# Mutating a nanobody against an archaeal ester cyclase

Target, an archaeal ester cyclase: MSIEDNKRIVLRFFEEGPSKGDLRAADELLAPNFALHTPLPSAPGIKGMNDVITACRSAFEHLNVTVEDMVAEEDKVAARFTARGIHKGAFMDLVPTGKSITMTGIEIFRIENGKIAELWGEANLLGLMQQLGILPPLGQ

Starting nanobody (VHH): EVQLVESGGGLVQAGGSLRLFCAASGFTLSEYSVAWLRQAPGKRREWVALILKSGFAIYADSVKDRFTISRDNAKNTVSLQMNSLKPEDTAIYFCARLNTDRQWLWGQGTQVTVSS

The target site combines loop residues P39–P41, M92–V95, G133–L138 and Q140 with helical L125, L126, M129 and Q130 and strand residues K99 and E122. It is largely hydrophobic, with a few charges such as D93. Residues are numbered sequentially along each chain, not by an antibody scheme.

All structures and effects on binding reported here came from calculation, not experiment. Each round mutated the best design so far, termed the parent sequence, and was compared with it. The starting nanobody could not be reliably placed on the target.

## Round 1: S54T and F56N

The CDR2 mutations S54T and F56N weakened predicted binding. They added a methyl branch and replaced an aromatic ring with a polar amide, but neither model was reliable enough to assign contacts.

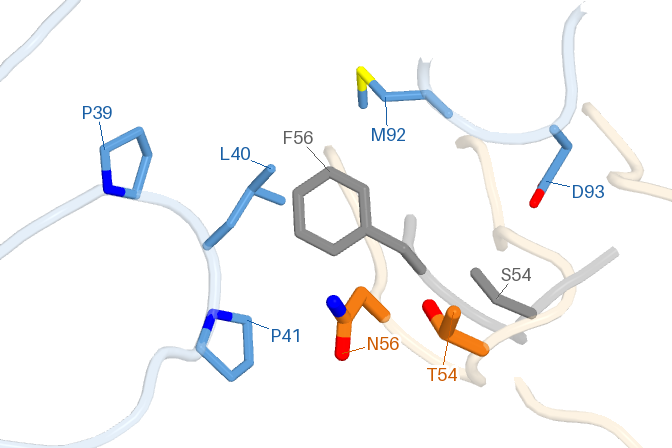
S54T and F56N near target P39–P41, M92 and D93, with old side chains gray, new ones orange and target residues blue. Dashes in these pictures mark polar contacts in a single prediction; some don't hold up in repeat predictions, and the text doesn't count them.

## Round 2: L52I and F56L

L52I with F56L, also in CDR2, scored below the parent sequence. Both positions stayed hydrophobic, and the nanobody's placement remained uncertain.

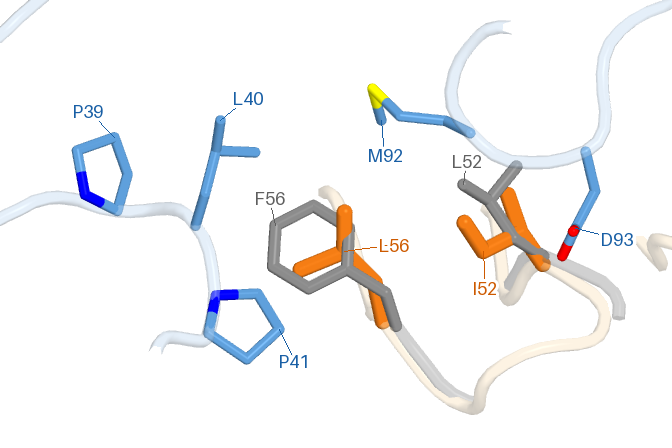
L52I and F56L near target P39–P41, M92 and D93.

## Round 3: L50F and S54T

The calculation disfavored L50F with S54T. Enlarging these CDR2 side chains produced no dependable pose from which to explain the loss.

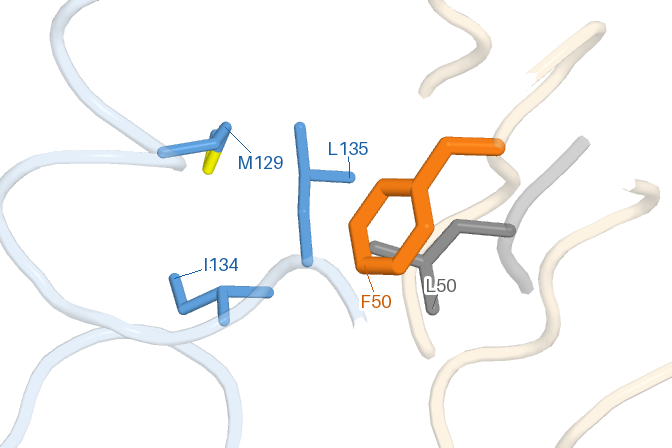
L50F near target M129, I134 and L135.

## Round 4: L52P and I58L

Predicted binding was weaker with L52P and I58L in CDR2. Proline restricts the backbone and removes its NH donor, but the unresolved pose left that explanation untested.

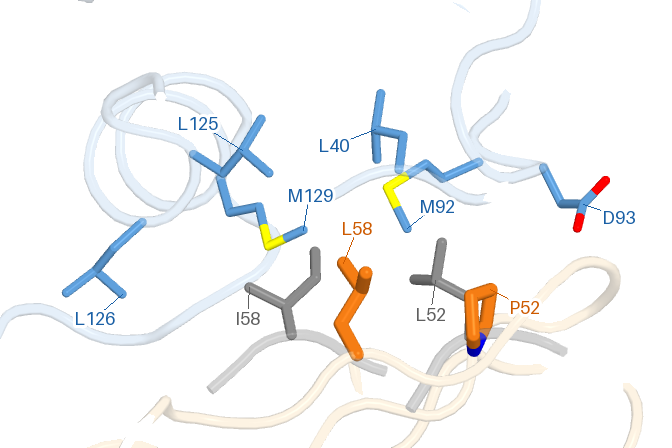
L52P and I58L near target M92, D93, L125, L126 and M129.

## Round 5: L50A and R102S

L50A in CDR2 and R102S in CDR3 scored below the parent sequence. They removed hydrophobic bulk and a positive charge without settling the nanobody on the target.

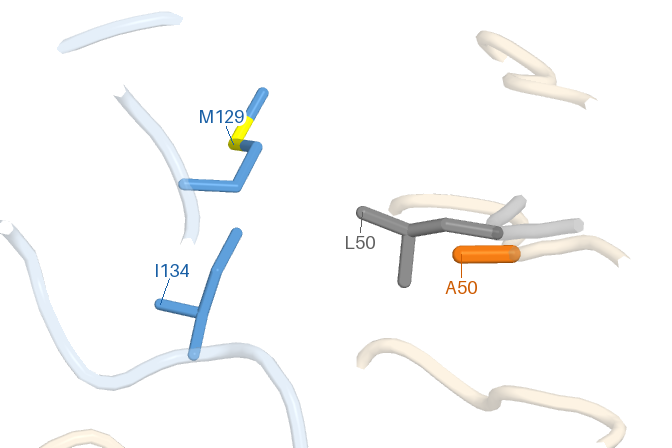
L50A near target M129 and I134.

## Round 6: I58L and R102S

Pairing I58L with R102S was disfavored by the calculation. Moving the CDR2 side chain's branch and removing the CDR3 charge again gave no trustworthy contacts.

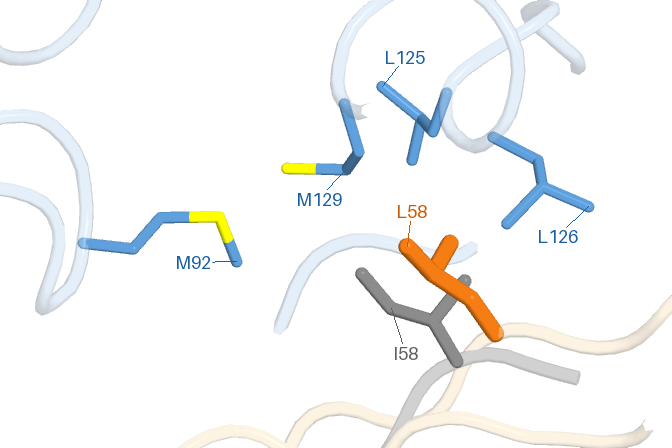
I58L near target M92, L125, L126 and M129.

## Round 7: L98F and R102S

The CDR3 mutations L98F and R102S left predicted binding essentially unchanged. Contacts could be assigned in this model: binder F98 lay against hydrophobic target I134, L135 and P136, while S102 made no persistent contact. This packing brought no clear benefit, and the starting sequence remained the parent.

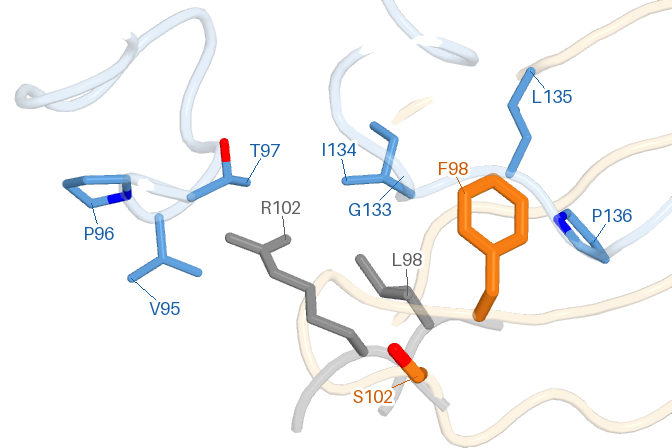
L98F and R102S near target V95–T97 and G133–P136.

## Round 8: L52Y and S54Q

L52Y with S54Q gave weaker predicted binding. Both CDR2 side chains became larger and could form hydrogen bonds, but the pose was too uncertain to identify partners.

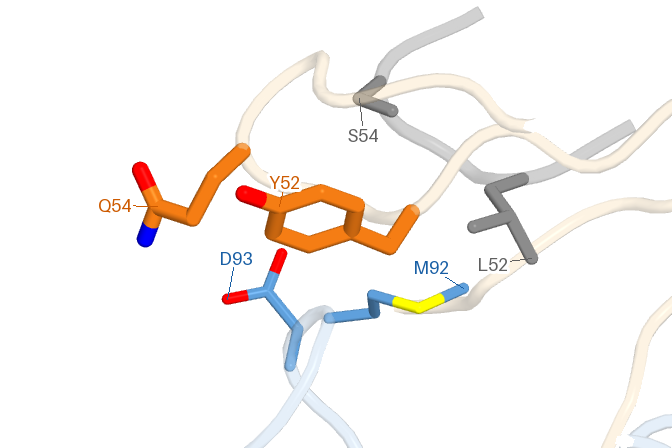
L52Y and S54Q near target M92 and D93.

## Round 9: L29I and R102G

L29I in CDR1 and R102G in CDR3 scored below the parent sequence. Glycine can make a loop more flexible, but no reliable interface was available to explain the result.

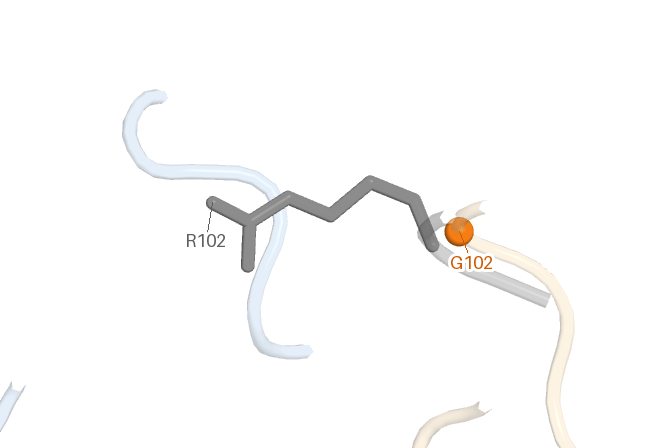
R102G with the old binder overlaid on the new pose and no target residue close enough to draw.

## Round 10: S33Y and T100D

With S33Y in CDR1 and T100D in CDR3, predicted binding was far stronger. The nanobody now had a defined pose, in which its Y33 packed against target L94 and I134 and hydrogen-bonded to the backbone of target D93. Binder D100 made no lasting contact.

Tyrosine plausibly bridged two hydrophobic target loops that serine was too short to span, although the pair did not isolate its contribution. Both mutations entered the parent sequence.

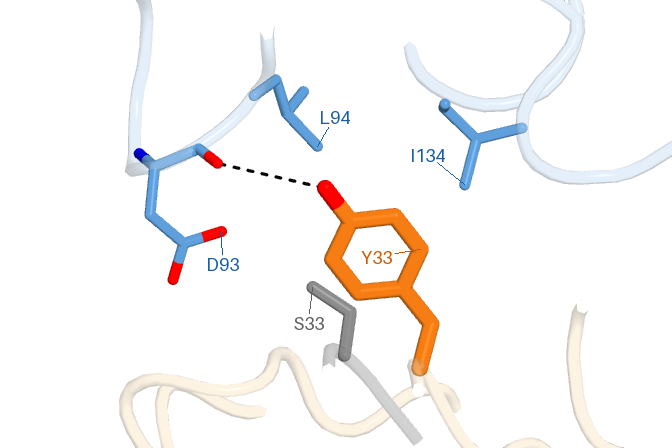
S33Y near target D93, L94 and I134.

## Round 11: L50I and S54K

The calculation disfavored L50I with S54K in CDR2. Binder L50 had packed against target M129 and L135, whereas isoleucine only grazed I134 and L135. Binder K54 rested against target D93 and kept its main-chain hydrogen bond, but lost serine's side-chain bond and formed no salt bridge.

Binder Y33 and W47 also lost their hydrogen bonds to the target backbone. New packing by binder L52, L98 and W106 apparently did not compensate.

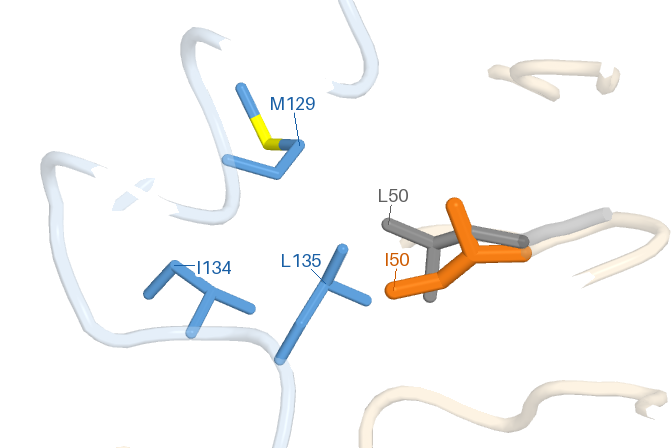
L50I near target M129, I134 and L135.

## Round 12: K53R and S54N

K53R and S54N in CDR2 scored below the parent sequence. Binder K53 had only brushed target D93, while arginine packed against it and formed a salt bridge. However, binder N54 lost both the main-chain and side-chain hydrogen bonds from serine to D93. A small residue seated close to this aspartate may have mattered more than the added charge pair.

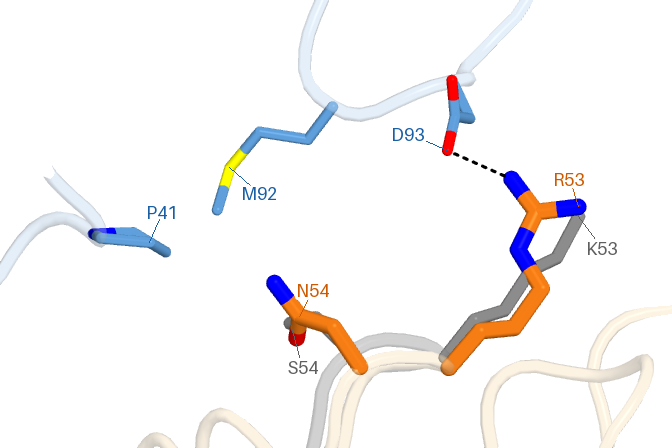
K53R and S54N near target P41, M92 and D93, with the old binder overlaid on the new pose.

## Round 13: Y33F and A35E

Predicted binding weakened with the CDR1 mutations Y33F and A35E. Binder F33 still packed on target I134 but lost L94 and, lacking a hydroxyl, the bond to the D93 backbone. Binder A35 had lightly touched target L135, and glutamate placed a probably unwelcome charge beside nonpolar I134–P136.

Binder K53 gained packing on target D93, but S54 lost its main-chain bond there. Binder W47 lost its bond to target P136 and its packing on L138.

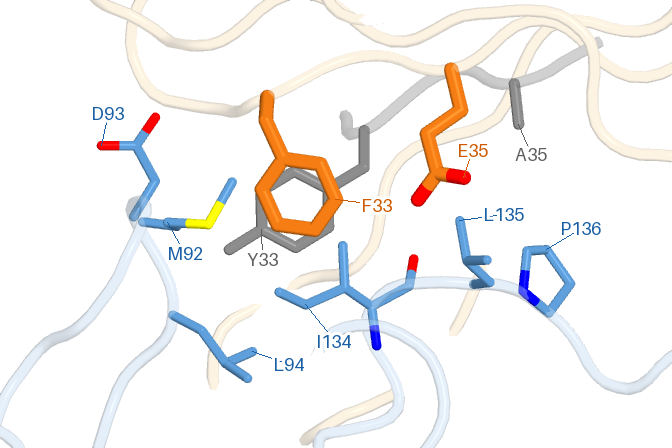
Y33F and A35E near target M92–L94 and I134–P136.

## Round 14: Y33V and A35W

Y33V with A35W scored far below the parent sequence. Binder V33 packed only on target D93, giving up tyrosine's hydrogen bond and its contacts with L94 and I134. Unlike the small alanine, binder W35 packed on target I134 and P136 and bonded to the I134 backbone.

The pose shifted, possibly to accommodate the indole. Binder L37, K53 and R102 gained contacts, but framework W47 lost its hold on target P136 and L138.

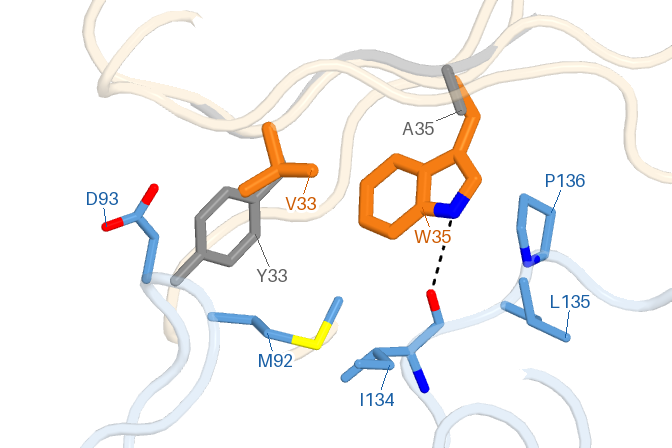
Y33V and A35W near target M92, D93 and I134–P136, with the old binder overlaid on the new pose.

## Round 15: F56N and Y59L

The CDR2 pair F56N and Y59L was strongly disfavored by the calculation. Binder F56 had packed against target P41, M92 and L125, whereas asparagine made only marginal contact with P41 and M92. Binder position 59 scarcely touched target L126 before or after, and Y33 lost its hydrogen bond. Removing the ring from this hydrophobic patch was the likeliest cause, consistent with the losses in rounds 1 and 2.

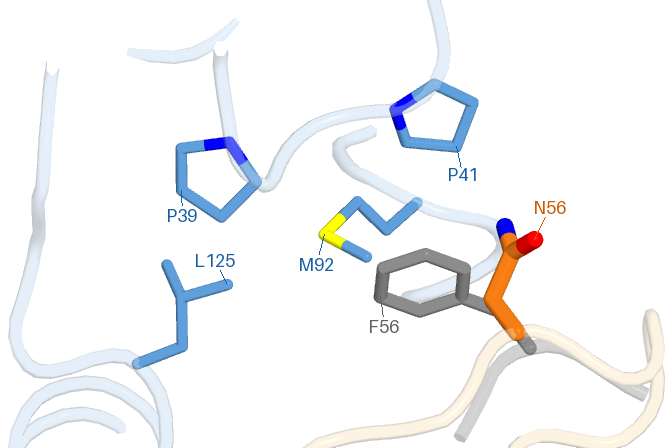
F56N near target P39, P41, M92 and L125.

## Round 16: I58V and W104V

I58V in CDR2 and W104V in CDR3 strengthened predicted binding. Binder V58 kept isoleucine's packing on target L125 and L126 but no longer reached M129. Binder V104 retained target P136, losing tryptophan's contact with L135 and its bond to the I134 backbone.

Elsewhere, binder R45 gained a hydrogen bond to the target L138 backbone and D100 packed on target V95. Binder Y33 lost its hydrogen bond, and R102 approached the like charge of target K99. The contacts alone did not explain the gain, though smaller side chains may have let the nanobody settle better. Both mutations were carried forward.

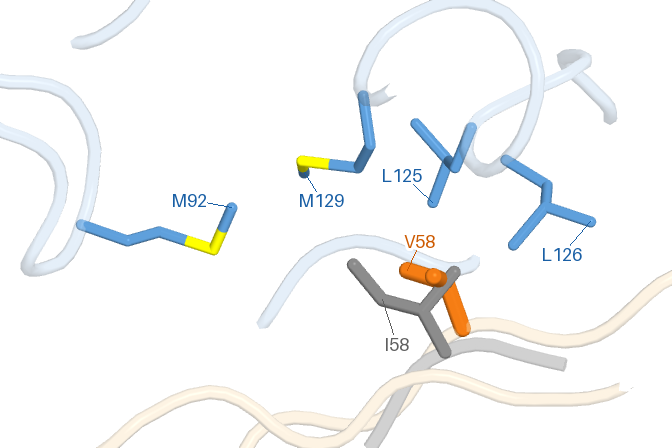
I58V near target M92, L125, L126 and M129.

## Round 17: K53S and S54V

K53S with S54V in CDR2 scored below the parent sequence. Both positions kept their main-chain bonds to target D93, with binder S53 adding a side-chain bond and V54 adding packing. Binder Y33 regained its hydrogen bond, while R45 lost its bond to target L138. Removing a positive charge and placing a nonpolar group beside the aspartate may have outweighed the additions.

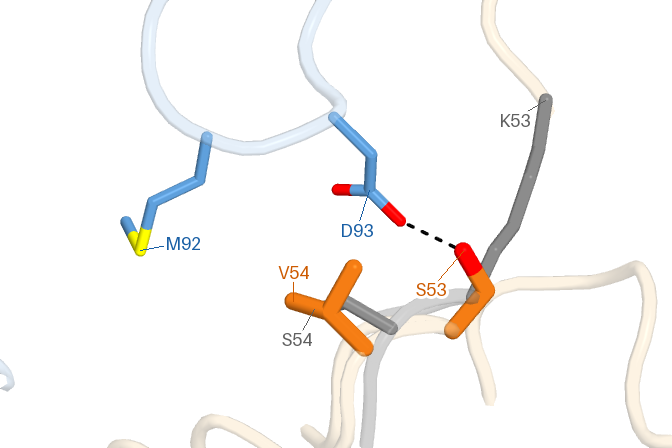
K53S and S54V near target M92 and D93.

## The final design

The best design, from round 16, carried S33Y, I58V, T100D and W104V. It scored far above the starting nanobody, and its interface was predicted with moderate confidence.

Final sequence: EVQLVESGGGLVQAGGSLRLFCAASGFTLSEYYVAWLRQAPGKRREWVALILKSGFAVYADSVKDRFTISRDNAKNTVSLQMNSLKPEDTAIYFCARLNDDRQVLWGQGTQVTVSS

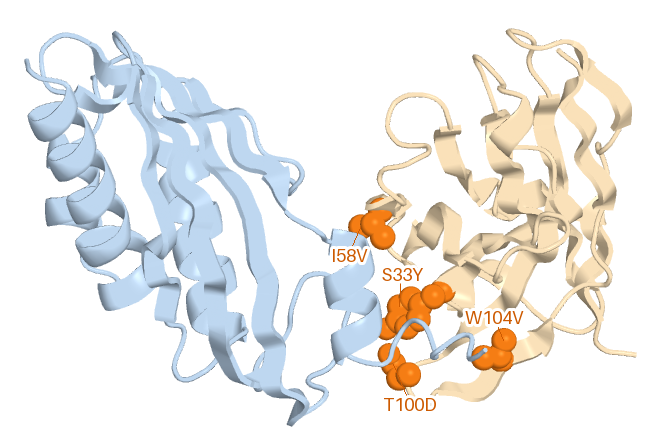
The final complex, with the target pale blue, the binder pale orange and side chains that differ from the start as orange spheres.

## What this target wants from a binder

The predictions favored hydrophobic coverage of neighboring patches. Binder Y33 spanned target L94 and I134, and its hydrogen bond proved dispensable in round 16. In CDR2, the favored residues were aromatic F56 against target L40, P41, M92 and L125, L50 against M129 and L135, L52 along M92–L94, and compact V58 against L125 and L126.

Binder W47, R45, L98 and V104 held the target's L135–L138 loop, with W47 and R45 bonding to its backbone. Binder K53 and S54 offered main-chain bonds to target D93, and every pair that replaced the small, polar serine was disfavored. At the edges, binder K64 formed a salt bridge with target E122 and D100 touched V95.

The calculations argued against losing the ring at binder position 56, replacing Y33, putting charge or bulk at 35, and reshaping L50 or L52. Because mutations always came in pairs, these single-position preferences remained inferences. Added contacts often failed to improve predicted binding when existing ones were lost.